# Mutating a nanobody against a bacterial cupin protein

The target was a bacterial (S)-ureidoglycine aminohydrolase cupin domain-containing protein.

Target sequence: MAISVTSACPQSTINELGIRQWPIWTCEASTFPWTYAEQETCLLLEGEVTVKPEGGKPVRFGAGDLVVFPAGMSCIWEVHQAVRKHYRFG

Starting nanobody, numbered sequentially rather than by an antibody scheme: QLQLVESGGGLVQAGGSLRLSCTASGSDRNLGWFRQGPGKEREFVAVIFWVTGSTYYVDSVKGRFTISRDNAKNTLYLQMNSLKSEDTAVYYCAAIETIGHRRLYYWGKGTRVTVSS

All structures and binding outcomes here were predicted by computation, with no measurements behind them.

Mutant 1. G100F and Y105I changed two peripheral binder residues: Gly100 grazed target Trp34 and Phe89, and Tyr105 grazed target Phe32. When they were introduced, the predicted complex was weaker, so the starting sequence remained the working design. Neither new side chain found a lasting partner, which suggested that the added hydrophobic groups had nowhere useful to sit.

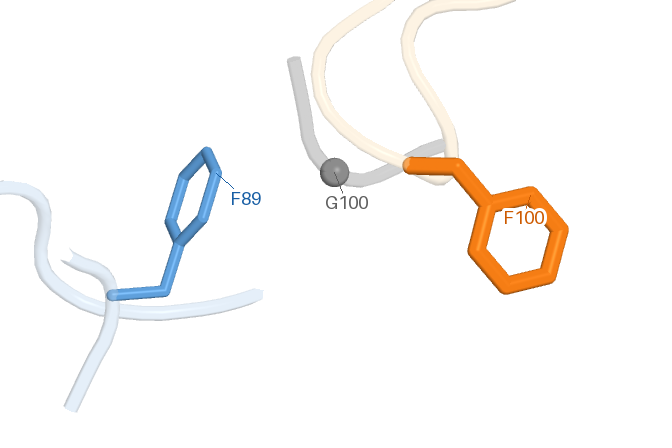
G100F near target Phe89, with the old side chain in gray, the new one in orange and target residues in blue. Here and below, any dashes link polar atoms that lie close in one sampled model; the discussion ignores those that don't recur across predictions.

Mutant 2. F49G was paired with G100A. Binder Phe49 lay against target Pro33, Glu54, Ser74 and Cys75, while Gly100 made only glancing contact. In the prediction, this mutant came out far behind the working design and could not be placed reliably on the target. Stripping a ring from that patch was a likely cause, although G100A may have contributed.

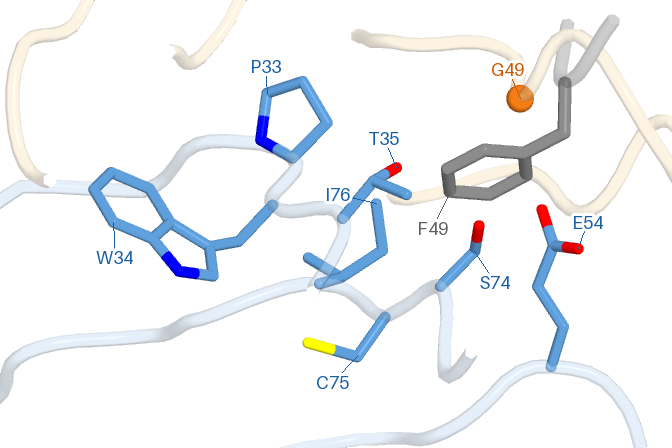
F49G with target residues including Pro33, Glu54, Ser74 and Cys75.

Mutant 3. F49W alone changed the same ring over target Pro33, Glu54, Ser74 and Cys75. It left the binder's modelled hold tighter, and this became the working design. Trp49 kept those partners and also reached target Ile76, probably because the larger indole covered more of the patch. Elsewhere, binder His101 gained contact with target Trp34 and a hydrogen bond to target Glu40.

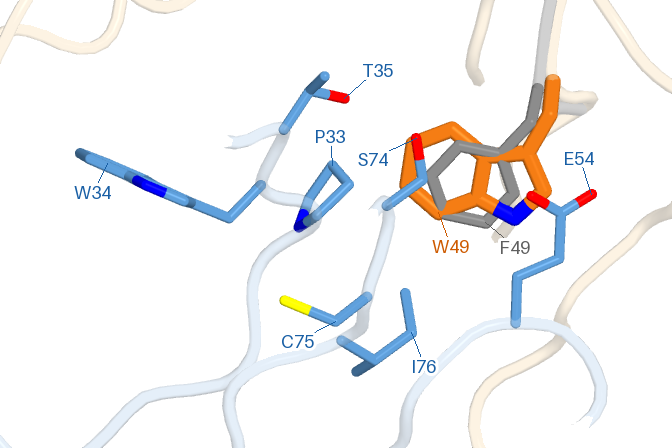
F49W with target residues including Pro33, Glu54, Ser74, Cys75 and Ile76.

Mutant 4. T98M and Y105V replaced binder Thr98, which rested on target Trp34, and Tyr105, which brushed target Phe32 and Pro33. With these mutations, the predicted association seemed to deteriorate, and neither was kept. Met98 touched target Thr35 as well as Trp34, while Val105 had no stable contact. The smaller threonine may have fitted better, or the tyrosine ring may have been missed.

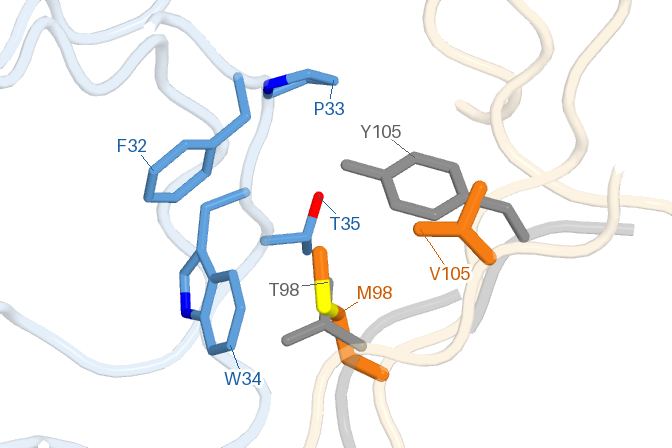
T98M and Y105V with target Phe32, Pro33, Trp34 and Thr35.

Mutant 5. I96V and T98F altered the binder residues lying on target Pro33 and Trp34, respectively. Once they were in, the computed complex was weaker than with the working design. Phe98 spread across target Pro33, Trp34 and Thr35, but Val96 no longer reached Pro33. Binder Asn30 also lost its hydrogen bond to target Thr35, and binder His101 came off Trp34, so the new ring may have displaced its neighbors.

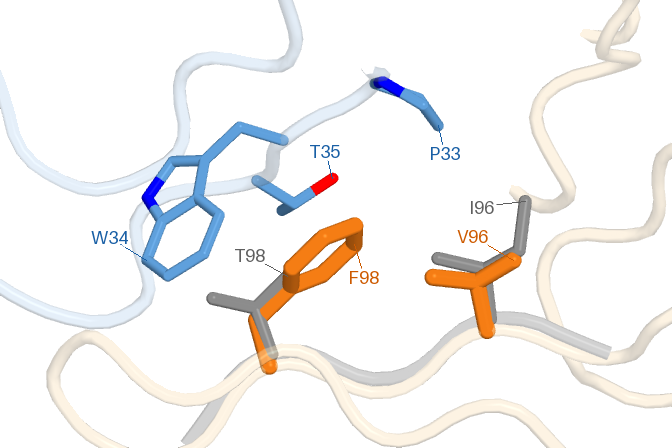
T98F and I96V with target Pro33, Trp34 and Thr35.

Mutant 6. T52N changed binder Thr52, which both hydrogen-bonded to target Glu54 and nestled against it. The expectation was that, if tested, it would fall behind the working design. Asn52 kept the hydrogen bond but lost the packing. Threonine's branched, methyl-bearing shape apparently supplied a fit that polarity alone could not.

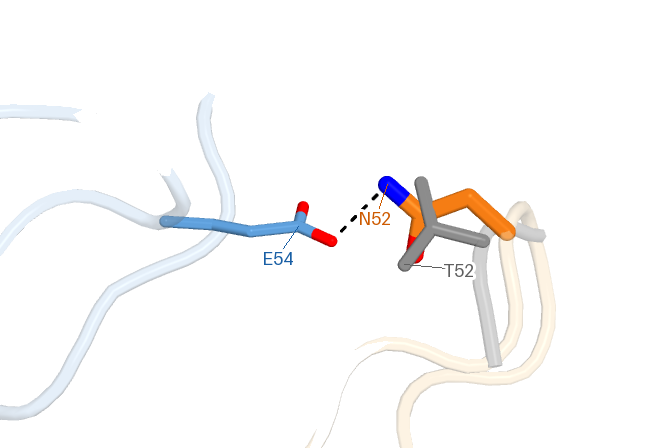
T52N beside target Glu54.

Mutant 7. N30F and T98A replaced binder Asn30, hydrogen-bonded to target Thr35, and Thr98, resting on target Trp34. They left the predicted hold far looser. Neither new residue engaged the target consistently, and binder His101 lost its contact with Trp34. Phenylalanine lacks a polar group and alanine has little reach, so either could have contributed.

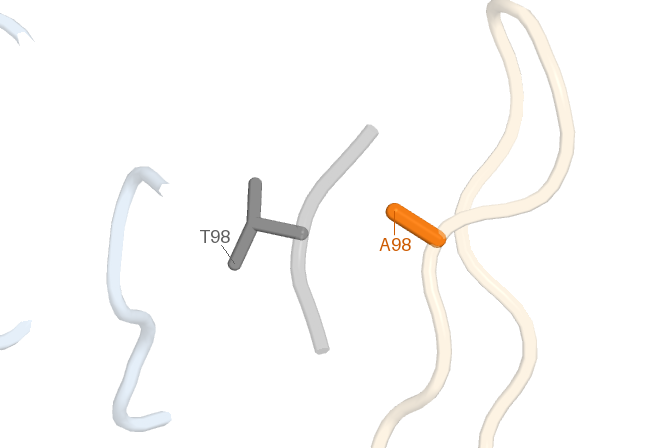
T98A, with the old binder laid onto the new pose and no target residue close enough to draw.

Mutant 8. W49M and R103K changed binder Trp49, on its patch around target Pro33 and Ile76, and Arg103, which lay along target Phe32 and Trp34. With this pair, the modelled association appeared to worsen. Lys103 kept both of arginine's partners, but Met49 retained only Pro33. Binder Phe44 came off Pro33 and Ile76, and binder Asn30 traded its Thr35 hydrogen bond for contact with Pro33, while the backbone of binder His101 gained a bond to target Trp25. The pattern pointed toward the missing indole without isolating it.

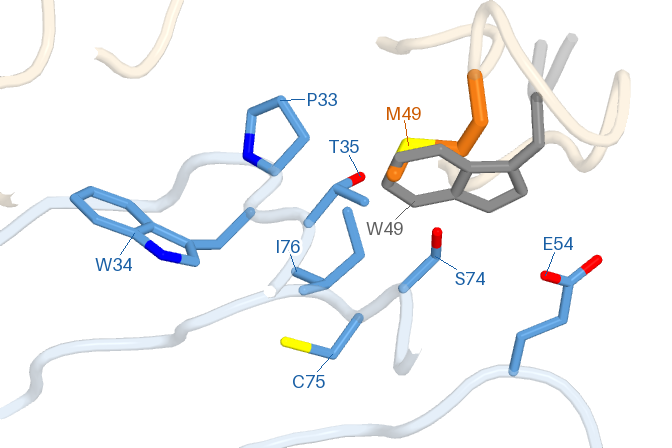
W49M with target residues including Pro33, Glu54, Ser74, Cys75 and Ile76.

Mutant 9. N30D and S54G changed two hydrogen-bonding binder residues: Asn30 bonded to target Thr35, and Ser54 bonded to and leaned on target Glu54. When both were introduced, the predicted complex was tighter, and they joined F49W in the working design. Asp30 kept the Thr35 bond, whereas Gly54 only skimmed Glu54. Binder His101 gained a hydrogen bond to target Tyr87 and let go of target Trp34 and Glu40. These contacts did not readily explain the gain or show which mutation produced it.

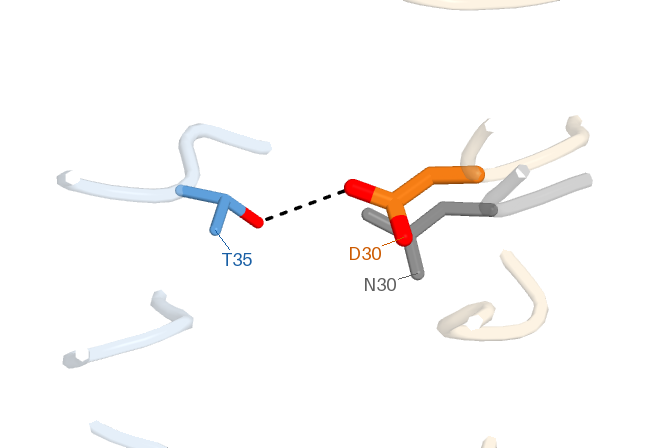
N30D beside target Thr35.

Mutant 10. W49L and G100R replaced the binder's broadly contacting Trp49 and its Gly100, which grazed target Trp34 and Phe89. The mutant was predicted to finish far behind the working design, and no trustworthy bound arrangement emerged. Leucine, like methionine, probably could not stand in for a flat ring, though a bulky, charged arginine at 100 could also have been disruptive.

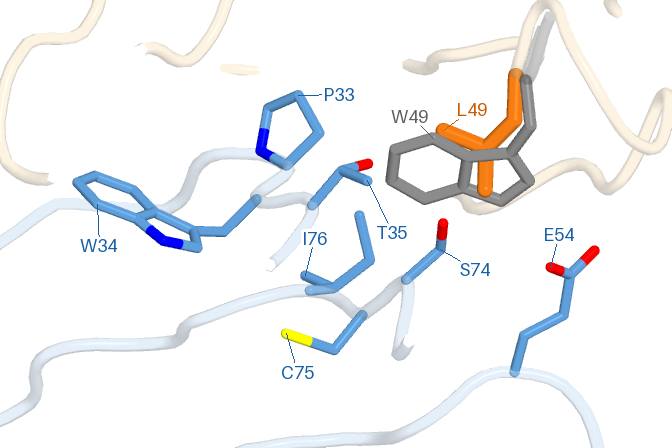
W49L with target residues including Pro33, Glu54, Ser74, Cys75 and Ile76.

Mutant 11. W50R and H101G came together. Binder Trp50 had no regular target contact, whereas His101 lay against target Trp25, Tyr87 and Phe89, hydrogen-bonding to Tyr87 and, through its backbone, to Trp25. The pair left the computed hold tighter, and both entered the working design. Arg50 had no lasting partner either, and Gly101 merely brushed target Trp25, Trp34 and Phe89, so the contacts did not account for the result. Glycine may have relaxed the loop, or Arg50 may have helped indirectly.

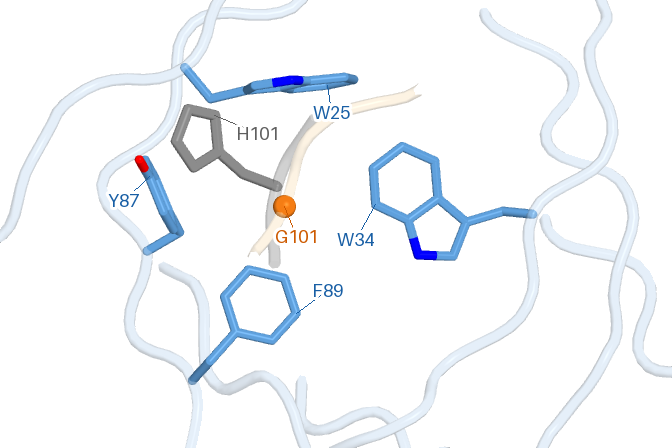
H101G with target Trp25, Trp34, Tyr87 and Phe89.

Mutant 12. V47Y and R102Y replaced binder Val47, seated on target Pro33, and Arg102, which just reached target Trp34. With the two tyrosines, the predicted association seemed to decline. Tyr47 added contact with target Ile76, while Tyr102 stayed marginal. Binder Trp49 gained a hydrogen bond to target Ser74 but came off Pro33, and binder Asp30 and Tyr56 lost their bonds to target Thr35 and Lys52, respectively. The extra bulk at 47 may have nudged the interface out of register.

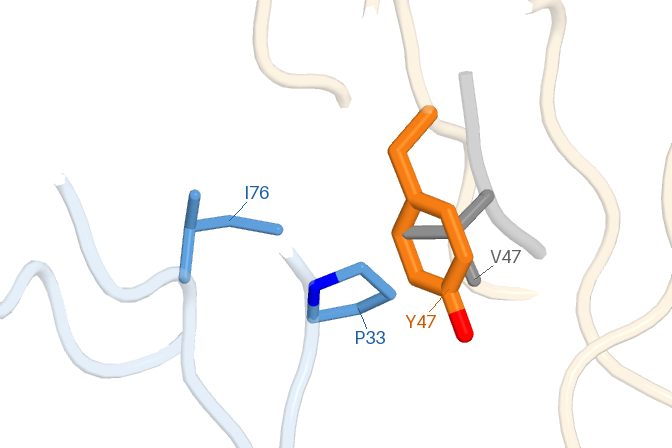
V47Y with target Pro33 and Ile76.

Mutant 13. T98L and G101L replaced binder Thr98, which now bonded to the backbone of target Thr35 besides touching Trp34, and the lightly contacting Gly101. When the leucines went in, the modelled complex was much weaker. Leu98 stayed on Trp34 without the hydrogen bond, Leu101 met target Tyr87, and binder Tyr56 lost its packing against target Lys52. The missing hydroxyl and a less flexible loop were both plausible causes.

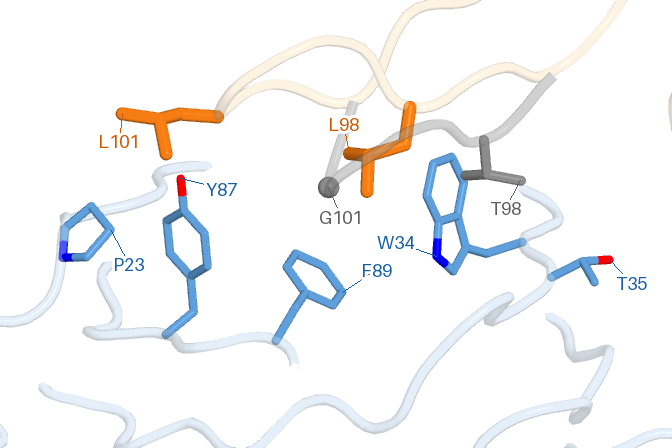
T98L and G101L with target residues including Trp34, Thr35, Tyr87 and Phe89.

Mutant 14. D30Y and G100Q changed binder Asp30, bonded to target Thr35, and Gly100, at the edge of target Phe89. The prediction put this mutant far behind the working design. Yet Tyr30 kept the hydrogen bond and added packing against Thr35, and Gln100 settled on Phe89. The contacts offered no explanation, though replacing a loop glycine might have strained the backbone.

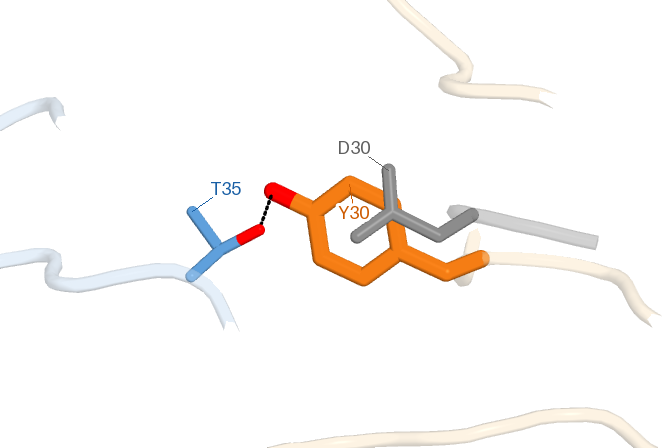
D30Y beside target Thr35.

Mutant 15. V51K changed binder Val51, which had no persistent contact with the target. It left the predicted hold about as it was and was not carried forward. Lys51 found no partner either, so this position probably lay far enough from the interface to tolerate a charge.

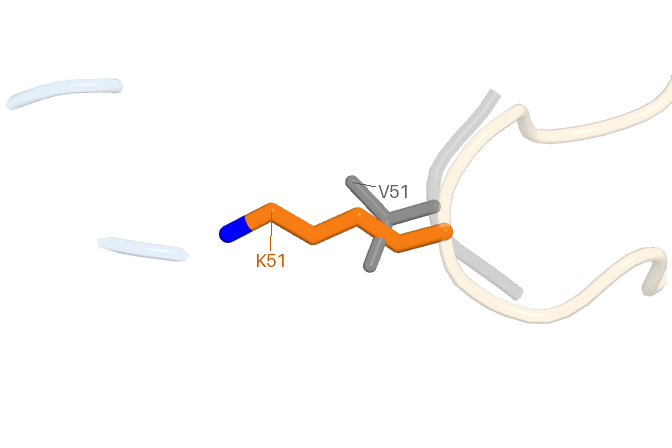
V51K, with no target residue near enough to draw.

Mutant 16. T52N and G54I altered two binder residues beside target Glu54: Thr52 bonded to and rested on it, and Gly54 skimmed it. With both, the computed association seemed to deteriorate sharply, and no reliable binding geometry was found. T52N alone had cost less in an earlier working design, which suggested that the branched isoleucine added to the damage, perhaps by crowding Glu54.

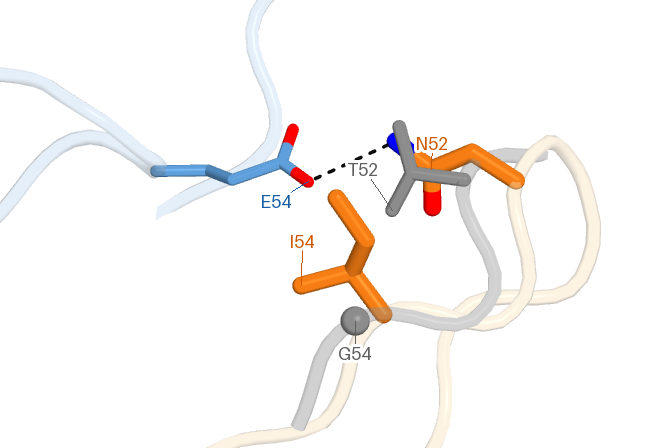
T52N and G54I beside target Glu54.

Mutant 17. R103A and Y105R replaced binder Arg103, lying along target Phe32 and Trp34, and Tyr105, brushing target Phe32 and Pro33. When they were introduced, the predicted complex was weaker. Ala103 kept only Trp34, and Arg105 scarcely reached Phe32. Binder Phe34 picked up target Pro33, but binder Thr98 lost both its contacts and binder Tyr56 stopped packing against target Lys52. A long side chain at 103 may have helped seat the loop, a job that arginine at 105 apparently could not take over.

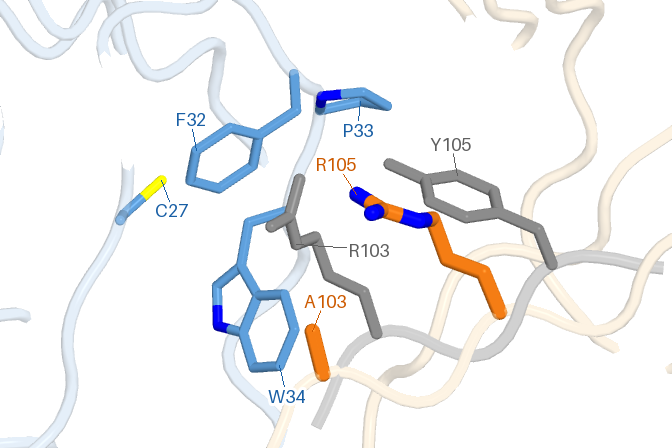
R103A and Y105R with target Cys27, Phe32, Pro33 and Trp34.

Mutant 18. I96S and G100Q changed binder Ile96 and Gly100, by now only lightly touching target Pro33 and Phe89, respectively. If tested, the mutant was expected to trail the working design by a wide margin. Ser96 made no stable contact, and Gln100 only grazed target Glu38. Such small contact changes hardly explained the loss, but both mutants carrying G100Q had fared very poorly, hinting at an effect on loop shape.

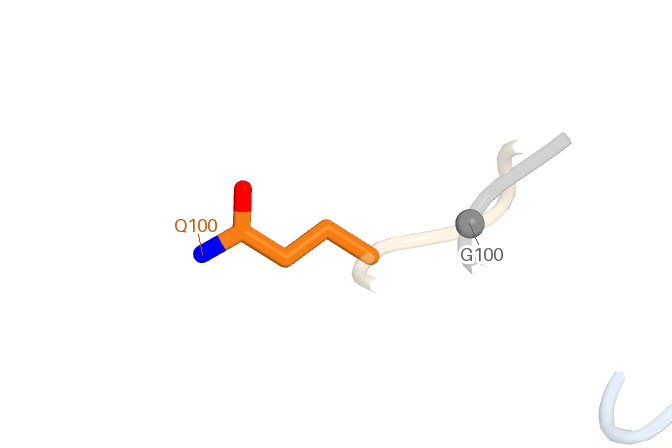
G100Q, with no target residue close enough to be shown.

The best design overall was mutant 11, which carried N30D, F49W, W50R, S54G and H101G. Its interface was modelled with confidence, and it was predicted to bind far better than the starting nanobody.

Final sequence: QLQLVESGGGLVQAGGSLRLSCTASGSDRDLGWFRQGPGKEREFVAVIWRVTGGTYYVDSVKGRFTISRDNAKNTLYLQMNSLKSEDTAVYYCAAIETIGGRRLYYWGKGTRVTVSS

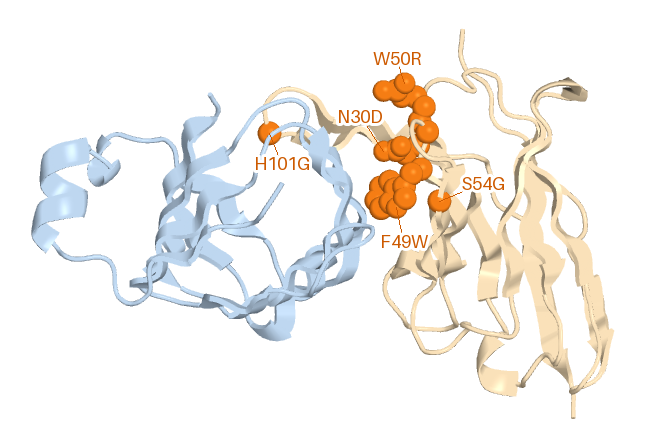
The whole final complex, with the target in pale blue, the binder in pale orange and side chains that differ from the start as orange spheres.

For this target, the predictions favored covering the strand from Thr31 to Thr35 and the neighboring Ser74 to Ile76 stretch. The clearest preference was a broad aromatic at binder position 49, where tryptophan beat phenylalanine. Around it, binder Phe44 covered target Thr31, Pro33 and Ile76, the compact binder Val47 sat on Pro33, and binder Tyr56 met target Lys52 and Ile76. A long side chain at 103 lay along target Phe32 and Trp34.

Small polar residues were favored for the hydrogen bonds: binder Thr52 to target Glu54, binder Asp30 to target Thr35, and binder Thr98 to the Thr35 backbone while resting on Trp34. The favored design also had glycine at 54, 100 and 101, although those positions were only changed alongside others.

The predictions argued against asparagine at 52 and, on the less direct evidence of paired mutations, against nonaromatic residues at 49, rings at 30 or 47, bulk at 54, shortening Ile96, and replacing Thr98 or Gly100. Extra contacts alone were a poor guide to predicted binding, since larger side chains often touched more of the target while their neighbors lost their grip.